Student: The target is a MerR family transcriptional regulator from Cyanophyceae, possibly just one domain: MVTTEMKGLLKIGEVAAVSHLPIKTIRYYEEIGLLTPAVRRSEANYRLFEPNVLGRLAFIKRSQSLGLSLREIQEILAVHDQGQLPCDDVKQNLQQKVQ

The starting antibody Fv is: VH: QVQLVQSGAEVKKPGASVKVSCKASGYTLTGPFWSWVRQAPGQGLEWMGVILASRRTQYAQKLQGRVTMTTDTSTSTAYMELRSLRSDDTAVYYCARLYFNYFHVWGQGTTVTVSS VL: DIQMTQSPSSLSASVGDRVTITCRASEDVYIVLSWYQQKPGKAPKLLIYAASFSATGVPSRFSGSGSGTDFTLTISSLQPEDFATYYCQQDKDPSTFGQGTKLEIK

How does it sit?

Tutor: Structures and binding outcomes here are computer predictions, not measurements. HC and LC mark the antibody's heavy and light chains, each numbered sequentially; unmarked residues are the target's.

HC F33 and HC F100 lie against helical F59, with HC F100 also reaching R56, L77 and H80. HC Y99 meets H80, while HC L52 and HC R56 cover the loop around L68. LC Y30 rests on V18 and S19, LC I31 on P51 and L54, and LC D91 forms a salt bridge with R62.

Student: What happens with HC L29R and LC V32I, in CDR-H1 and CDR-L1?

Tutor: The pair is computed to be unfavorable, so the start stands. HC L29 only grazed Q84, and LC V32 the helix around G55. The variant has no reliable placement, leaving the cause unclear.

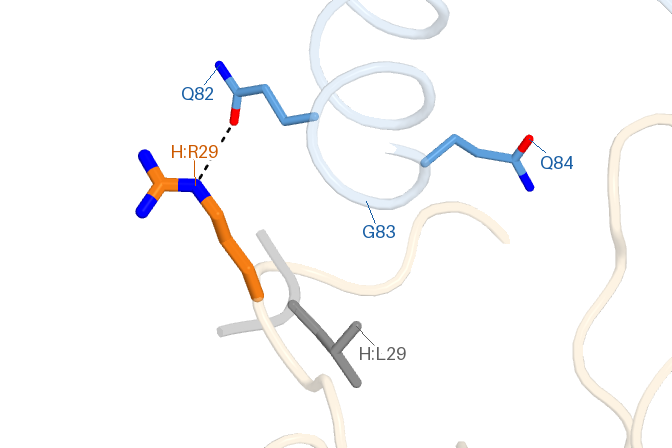
HC L29R near Q82, G83 and Q84, with the old side chain gray, the new orange and target residues blue. These views use one predicted model apiece and draw its polar contacts as dashes; some don't hold up in repeat predictions, and the text doesn't count them.

Student: And HC P32Y, in CDR-H1?

Tutor: It is computed to be favorable and becomes the best design so far. Proline made no lasting contact; tyrosine reaches V79, plausibly burying more nonpolar surface. The antibody shifts, bringing HC N101 against F59.

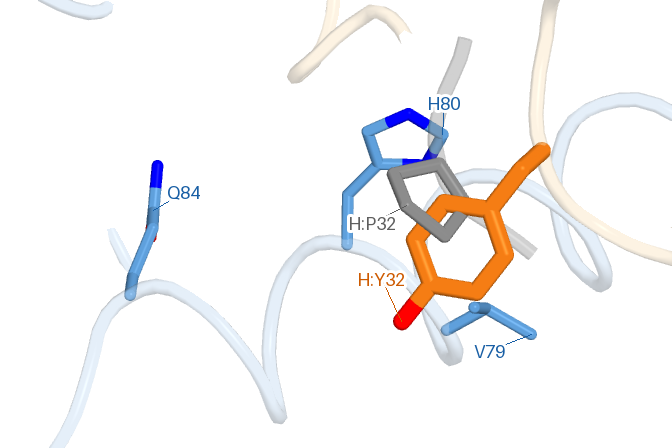
HC P32Y with V79, H80 and Q84.

Student: Next door, HC F33G?

Tutor: That is computed to be strongly unfavorable. The ring lay on F59, and without it no convincing pose emerges. Glycine probably leaves a hydrophobic gap and loosens the loop.

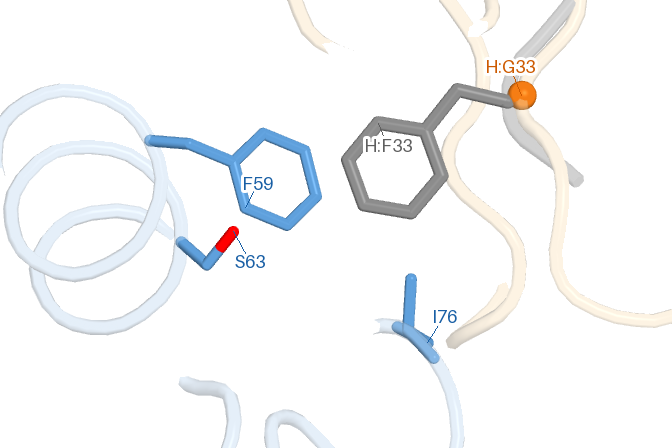
HC F33G laid onto the earlier pose, with F59, S63 and I76.

Student: What about HC F100T, in CDR-H3?

Tutor: This edit is computed to be unfavorable. Threonine keeps F59 and H80 but loses L77 and a backbone hydrogen bond to H80. A small polar side chain likely fills this space poorly.

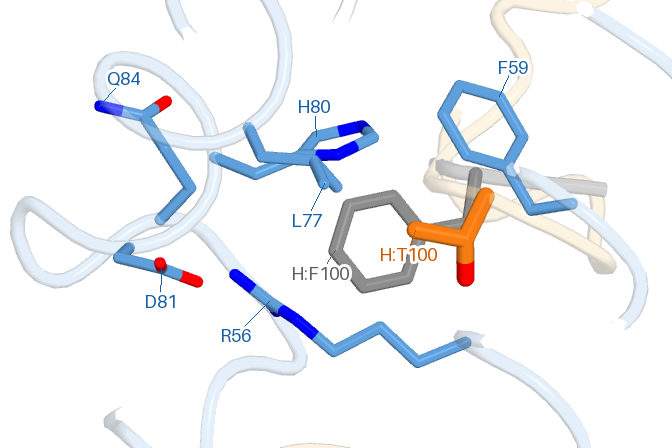
HC F100T with F59, L77 and H80.

Student: LC Y30K, in CDR-L1?

Tutor: Lysine is computed to be unfavorable. Tyrosine covered V18, S19 and H20, hydrogen bonding to K61 and the S19 backbone. In a shifted pose, lysine retains only H20, suggesting that this patch suits a broad ring.

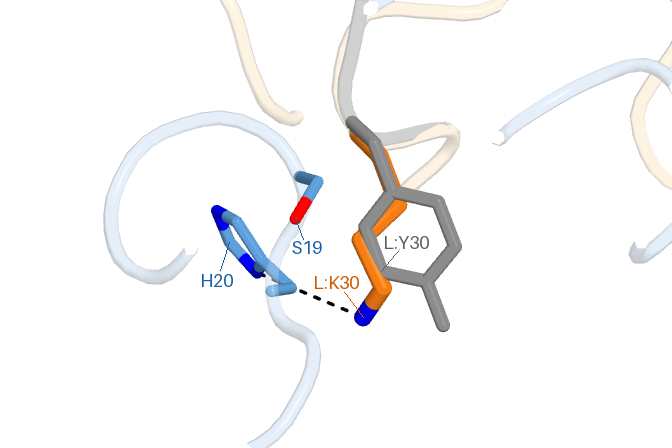
LC Y30K with S19 and H20, the old binder laid onto the new pose.

Student: How does LC K92E fare, in CDR-L3?

Tutor: It is computed to be unfavorable. Lysine hardly reached R62, whereas glutamate forms a salt bridge with K61 as the pose moves. That gain doesn't explain the result.

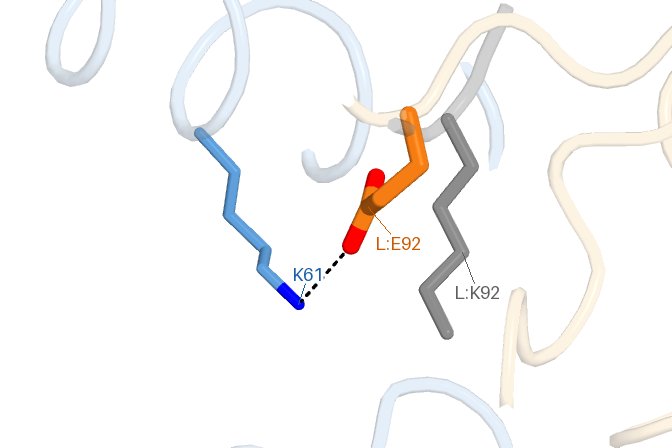
LC K92E with K61.

Student: Suppose CDR-H3 takes HC Y99H, HC F100L and HC N101T together?

Tutor: The combination is computed to be unfavorable. Histidine hydrogen bonds to H80 but loses tyrosine's hold on Q84. Leucine keeps the ring's packing partners without the backbone bond to H80, and threonine trades F59 for G55. The pose moves too, so no single edit can be blamed.

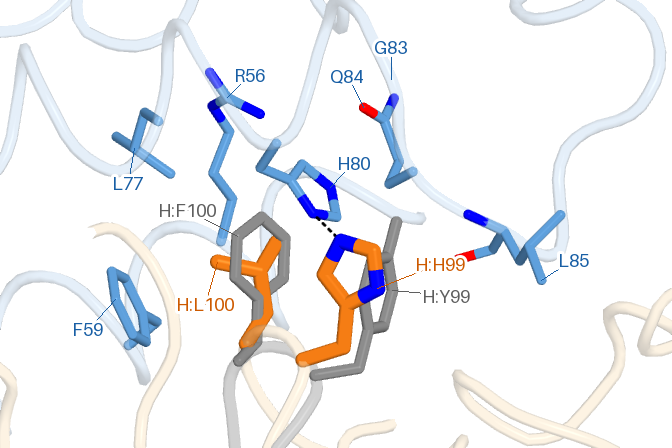
HC F100L and HC Y99H with F59, L77, H80 and Q84.

Student: And HC Y99H with LC I31N in CDR-L1 and LC S95L in CDR-L3?

Tutor: This set is computed to be favorable, and all three edits carry forward. Histidine gives up Q84 and bonds to the H80 backbone. Asparagine keeps isoleucine's L54 contact and adds a bond to the P51 backbone. Leucine has no stable partner, where serine brushed R62.

In the adjusted pose, HC R56 and HC N101 bond to the backbone at L66 and G55, though LC Y30 loses H20 and K61. Backbone bonding may help, but the credit cannot be divided.

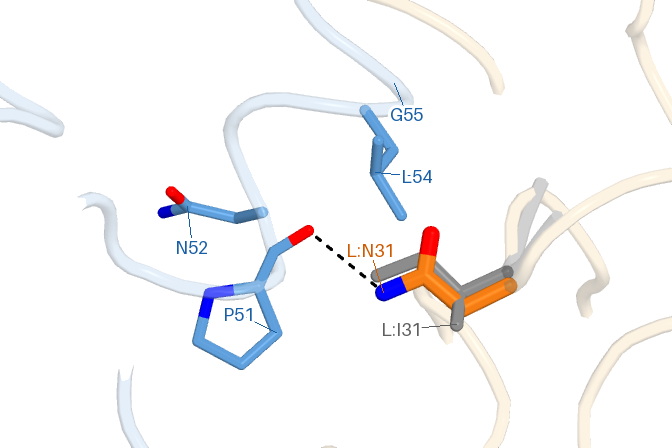
LC I31N with P51, L54 and G55, the old binder laid onto the new pose.

Student: What does HC N101F do in CDR-H3?

Tutor: It is computed to be unfavorable. Asparagine hydrogen bonded to the G55 backbone, which phenylalanine's ring cannot do, and the ring finds no lasting partner. The antibody shifts, taking HC Y32 off V79 and H80.

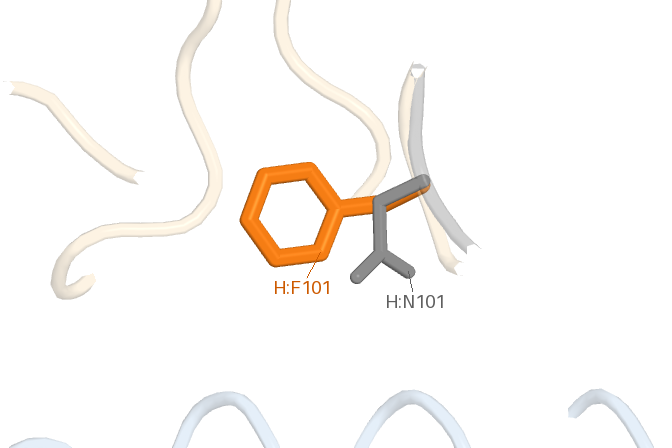
HC N101F, the old binder laid onto the new pose, with no target residue close enough to draw.

Student: HC F100L alone?

Tutor: It is computed to be neutral, so phenylalanine stays. Leucine loses L77 but holds F59 and H80. Since threonine did likewise and fared worse, hydrophobic bulk seems to matter more than aromaticity.

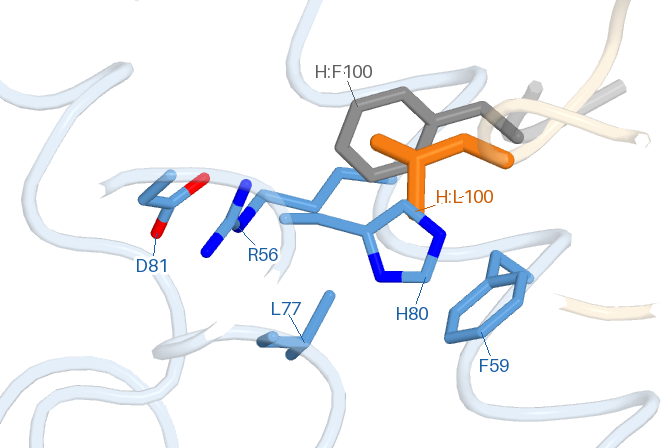
HC F100L with F59, L77 and H80.

Student: Now HC L98F, HC F100P and LC D93P, across both CDR3 loops?

Tutor: Together they are computed to be very unfavorable. HC L98 skimmed R62 and H80, HC F100 sat against F59, L77 and H80, and LC D93 paired with R62. No dependable pose remains. The prolines might distort the loops, but their effects aren't isolated.

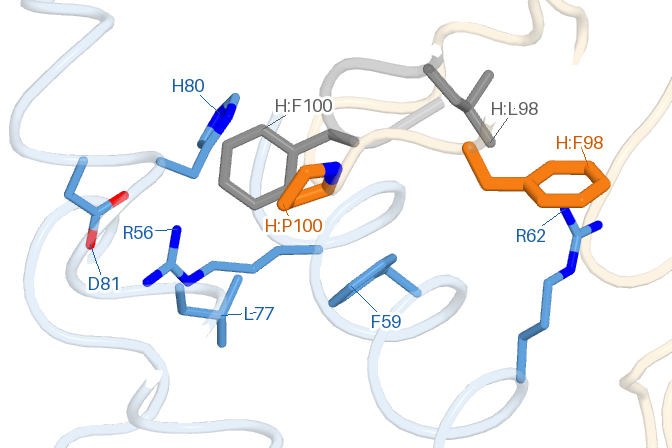
HC F100P and HC L98F with F59, R62, L77 and H80.

Student: HC G31W in CDR-H1, with HC L52Y in CDR-H2?

Tutor: This variant is computed to be unfavorable by a wide margin. Tryptophan settles on I76, which glycine scarcely reached, while tyrosine keeps leucine's L68 contact but loses I76. HC Y32 leaves V79 and H80, so the added bulk may be pushing the antibody aside.

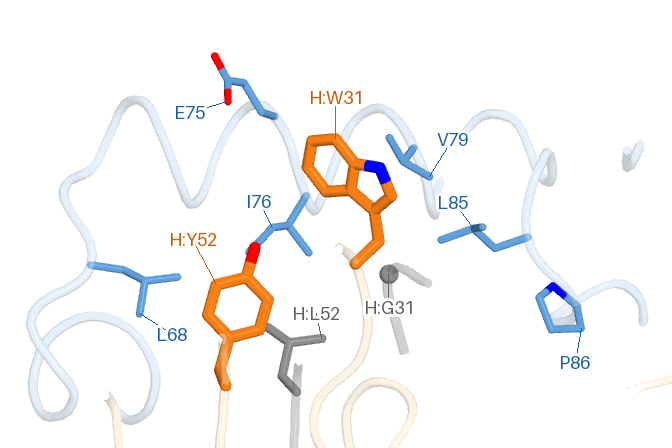
HC G31W and HC L52Y with L68, I76 and V79.

Student: What about reversing a CDR-L3 charge with LC D91R?

Tutor: The reversal is computed to be unfavorable. The salt bridge to R62 gives way to neighboring positive charges, which probably repel despite a new backbone hydrogen bond. HC Y32 again slides off V79 and H80.

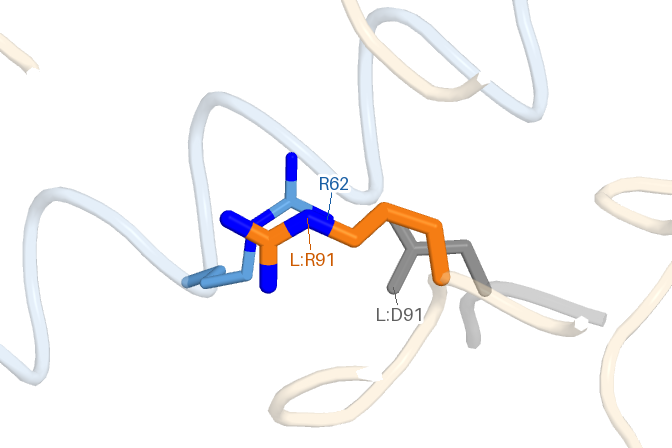
LC D91R with R62.

Student: And HC T57P in CDR-H2, HC F100G, and LC S52R in CDR-L2?

Tutor: These are computed to be highly unfavorable together. Proline loses threonine's faint L66 contact, and the previously unengaged LC position only grazes L10. Glycine surrenders the packing on F59, L77 and H80, a plausible cause, though HC R56 also loses its backbone anchors at L66 and G67.

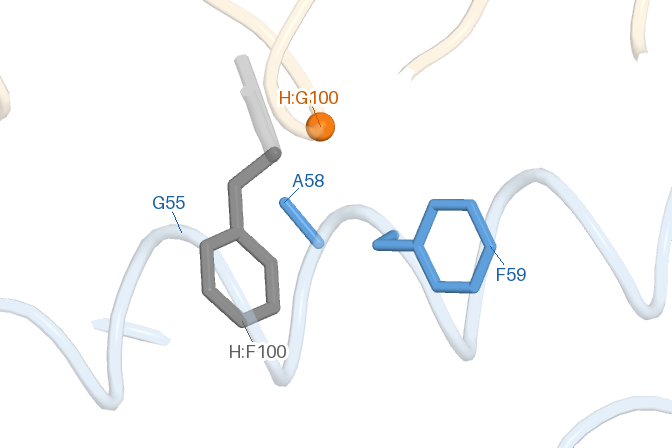
HC F100G with G55, A58 and F59, the old binder laid onto the new pose.

Student: How about HC L29F in CDR-H1, with LC D91G?

Tutor: The pair is computed to be favorable and becomes the best design so far. Neither residue at HC 29 steadily touches the target. Glycine replaces the R62 salt bridge with a backbone hydrogen bond, and HC N101, LC P94 and LC L95 also engage R62, while HC H99 loses its bond to H80. Removing the side chain may let R62 nestle closer, but HC L29F could contribute indirectly.

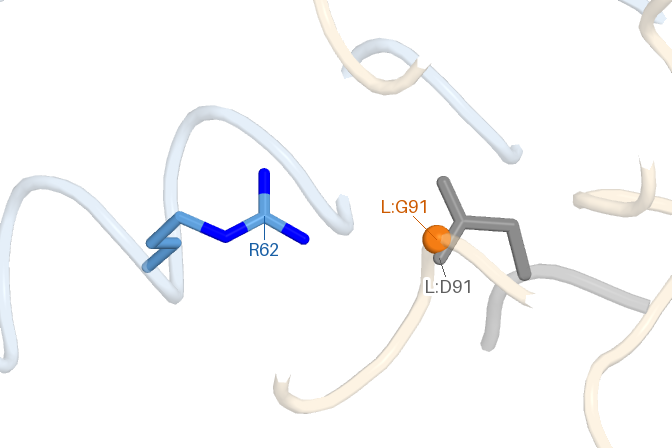
LC D91G with R62.

Student: HC R55N in CDR-H2, with HC F100L?

Tutor: This is computed to make little difference, and neither edit is kept. HC 55 has no persistent contact either way. Leucine drops L77, keeps F59 and H80, and bonds to R62 through its backbone, while LC P94 and LC L95 release R62. These changes may offset each other.

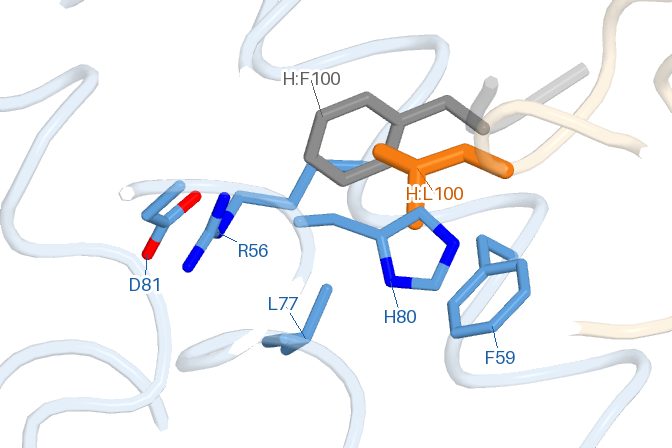
HC F100L with R56, F59, L77 and H80.

Student: Which design is best overall?

Tutor: The one carrying HC L29F, HC P32Y, HC Y99H, LC I31N, LC D91G and LC S95L. It has a confidently modelled interface and is predicted to bind far better than the start: VH: QVQLVQSGAEVKKPGASVKVSCKASGYTFTGYFWSWVRQAPGQGLEWMGVILASRRTQYAQKLQGRVTMTTDTSTSTAYMELRSLRSDDTAVYYCARLHFNYFHVWGQGTTVTVSS VL: DIQMTQSPSSLSASVGDRVTITCRASEDVYNVLSWYQQKPGKAPKLLIYAASFSATGVPSRFSGSGSGTDFTLTISSLQPEDFATYYCQQGKDPLTFGQGTKLEIK

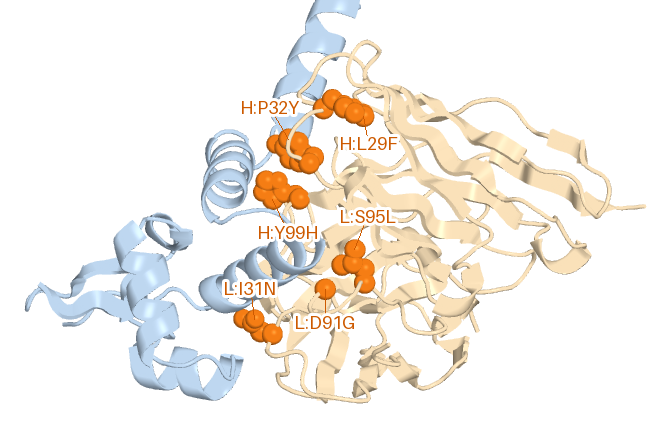
The final complex, target pale blue and binder pale orange, with side chains that differ from the start as orange spheres.

Student: So what does this target want?

Tutor: The predictions favor hydrophobic cover around F59 and H80, with a ring at HC 33 and phenylalanine or leucine at HC 100. They favor tyrosine at HC 32 against V79, and at LC 30 against V18 and S19.

Around that core, the best design bonds to exposed target backbone: HC R56 at L66 and G67, HC N101 at G55, and LC N31 at P51. R62 is held by HC N101 and the CDR-L3 backbone, so a salt bridge there appears optional.

The predictions discourage shrinking HC 33, small residues at HC 100, lysine at LC 30, phenylalanine at HC 101, enlarging HC 31 and HC 52 together, and a positive charge at LC 91 facing R62.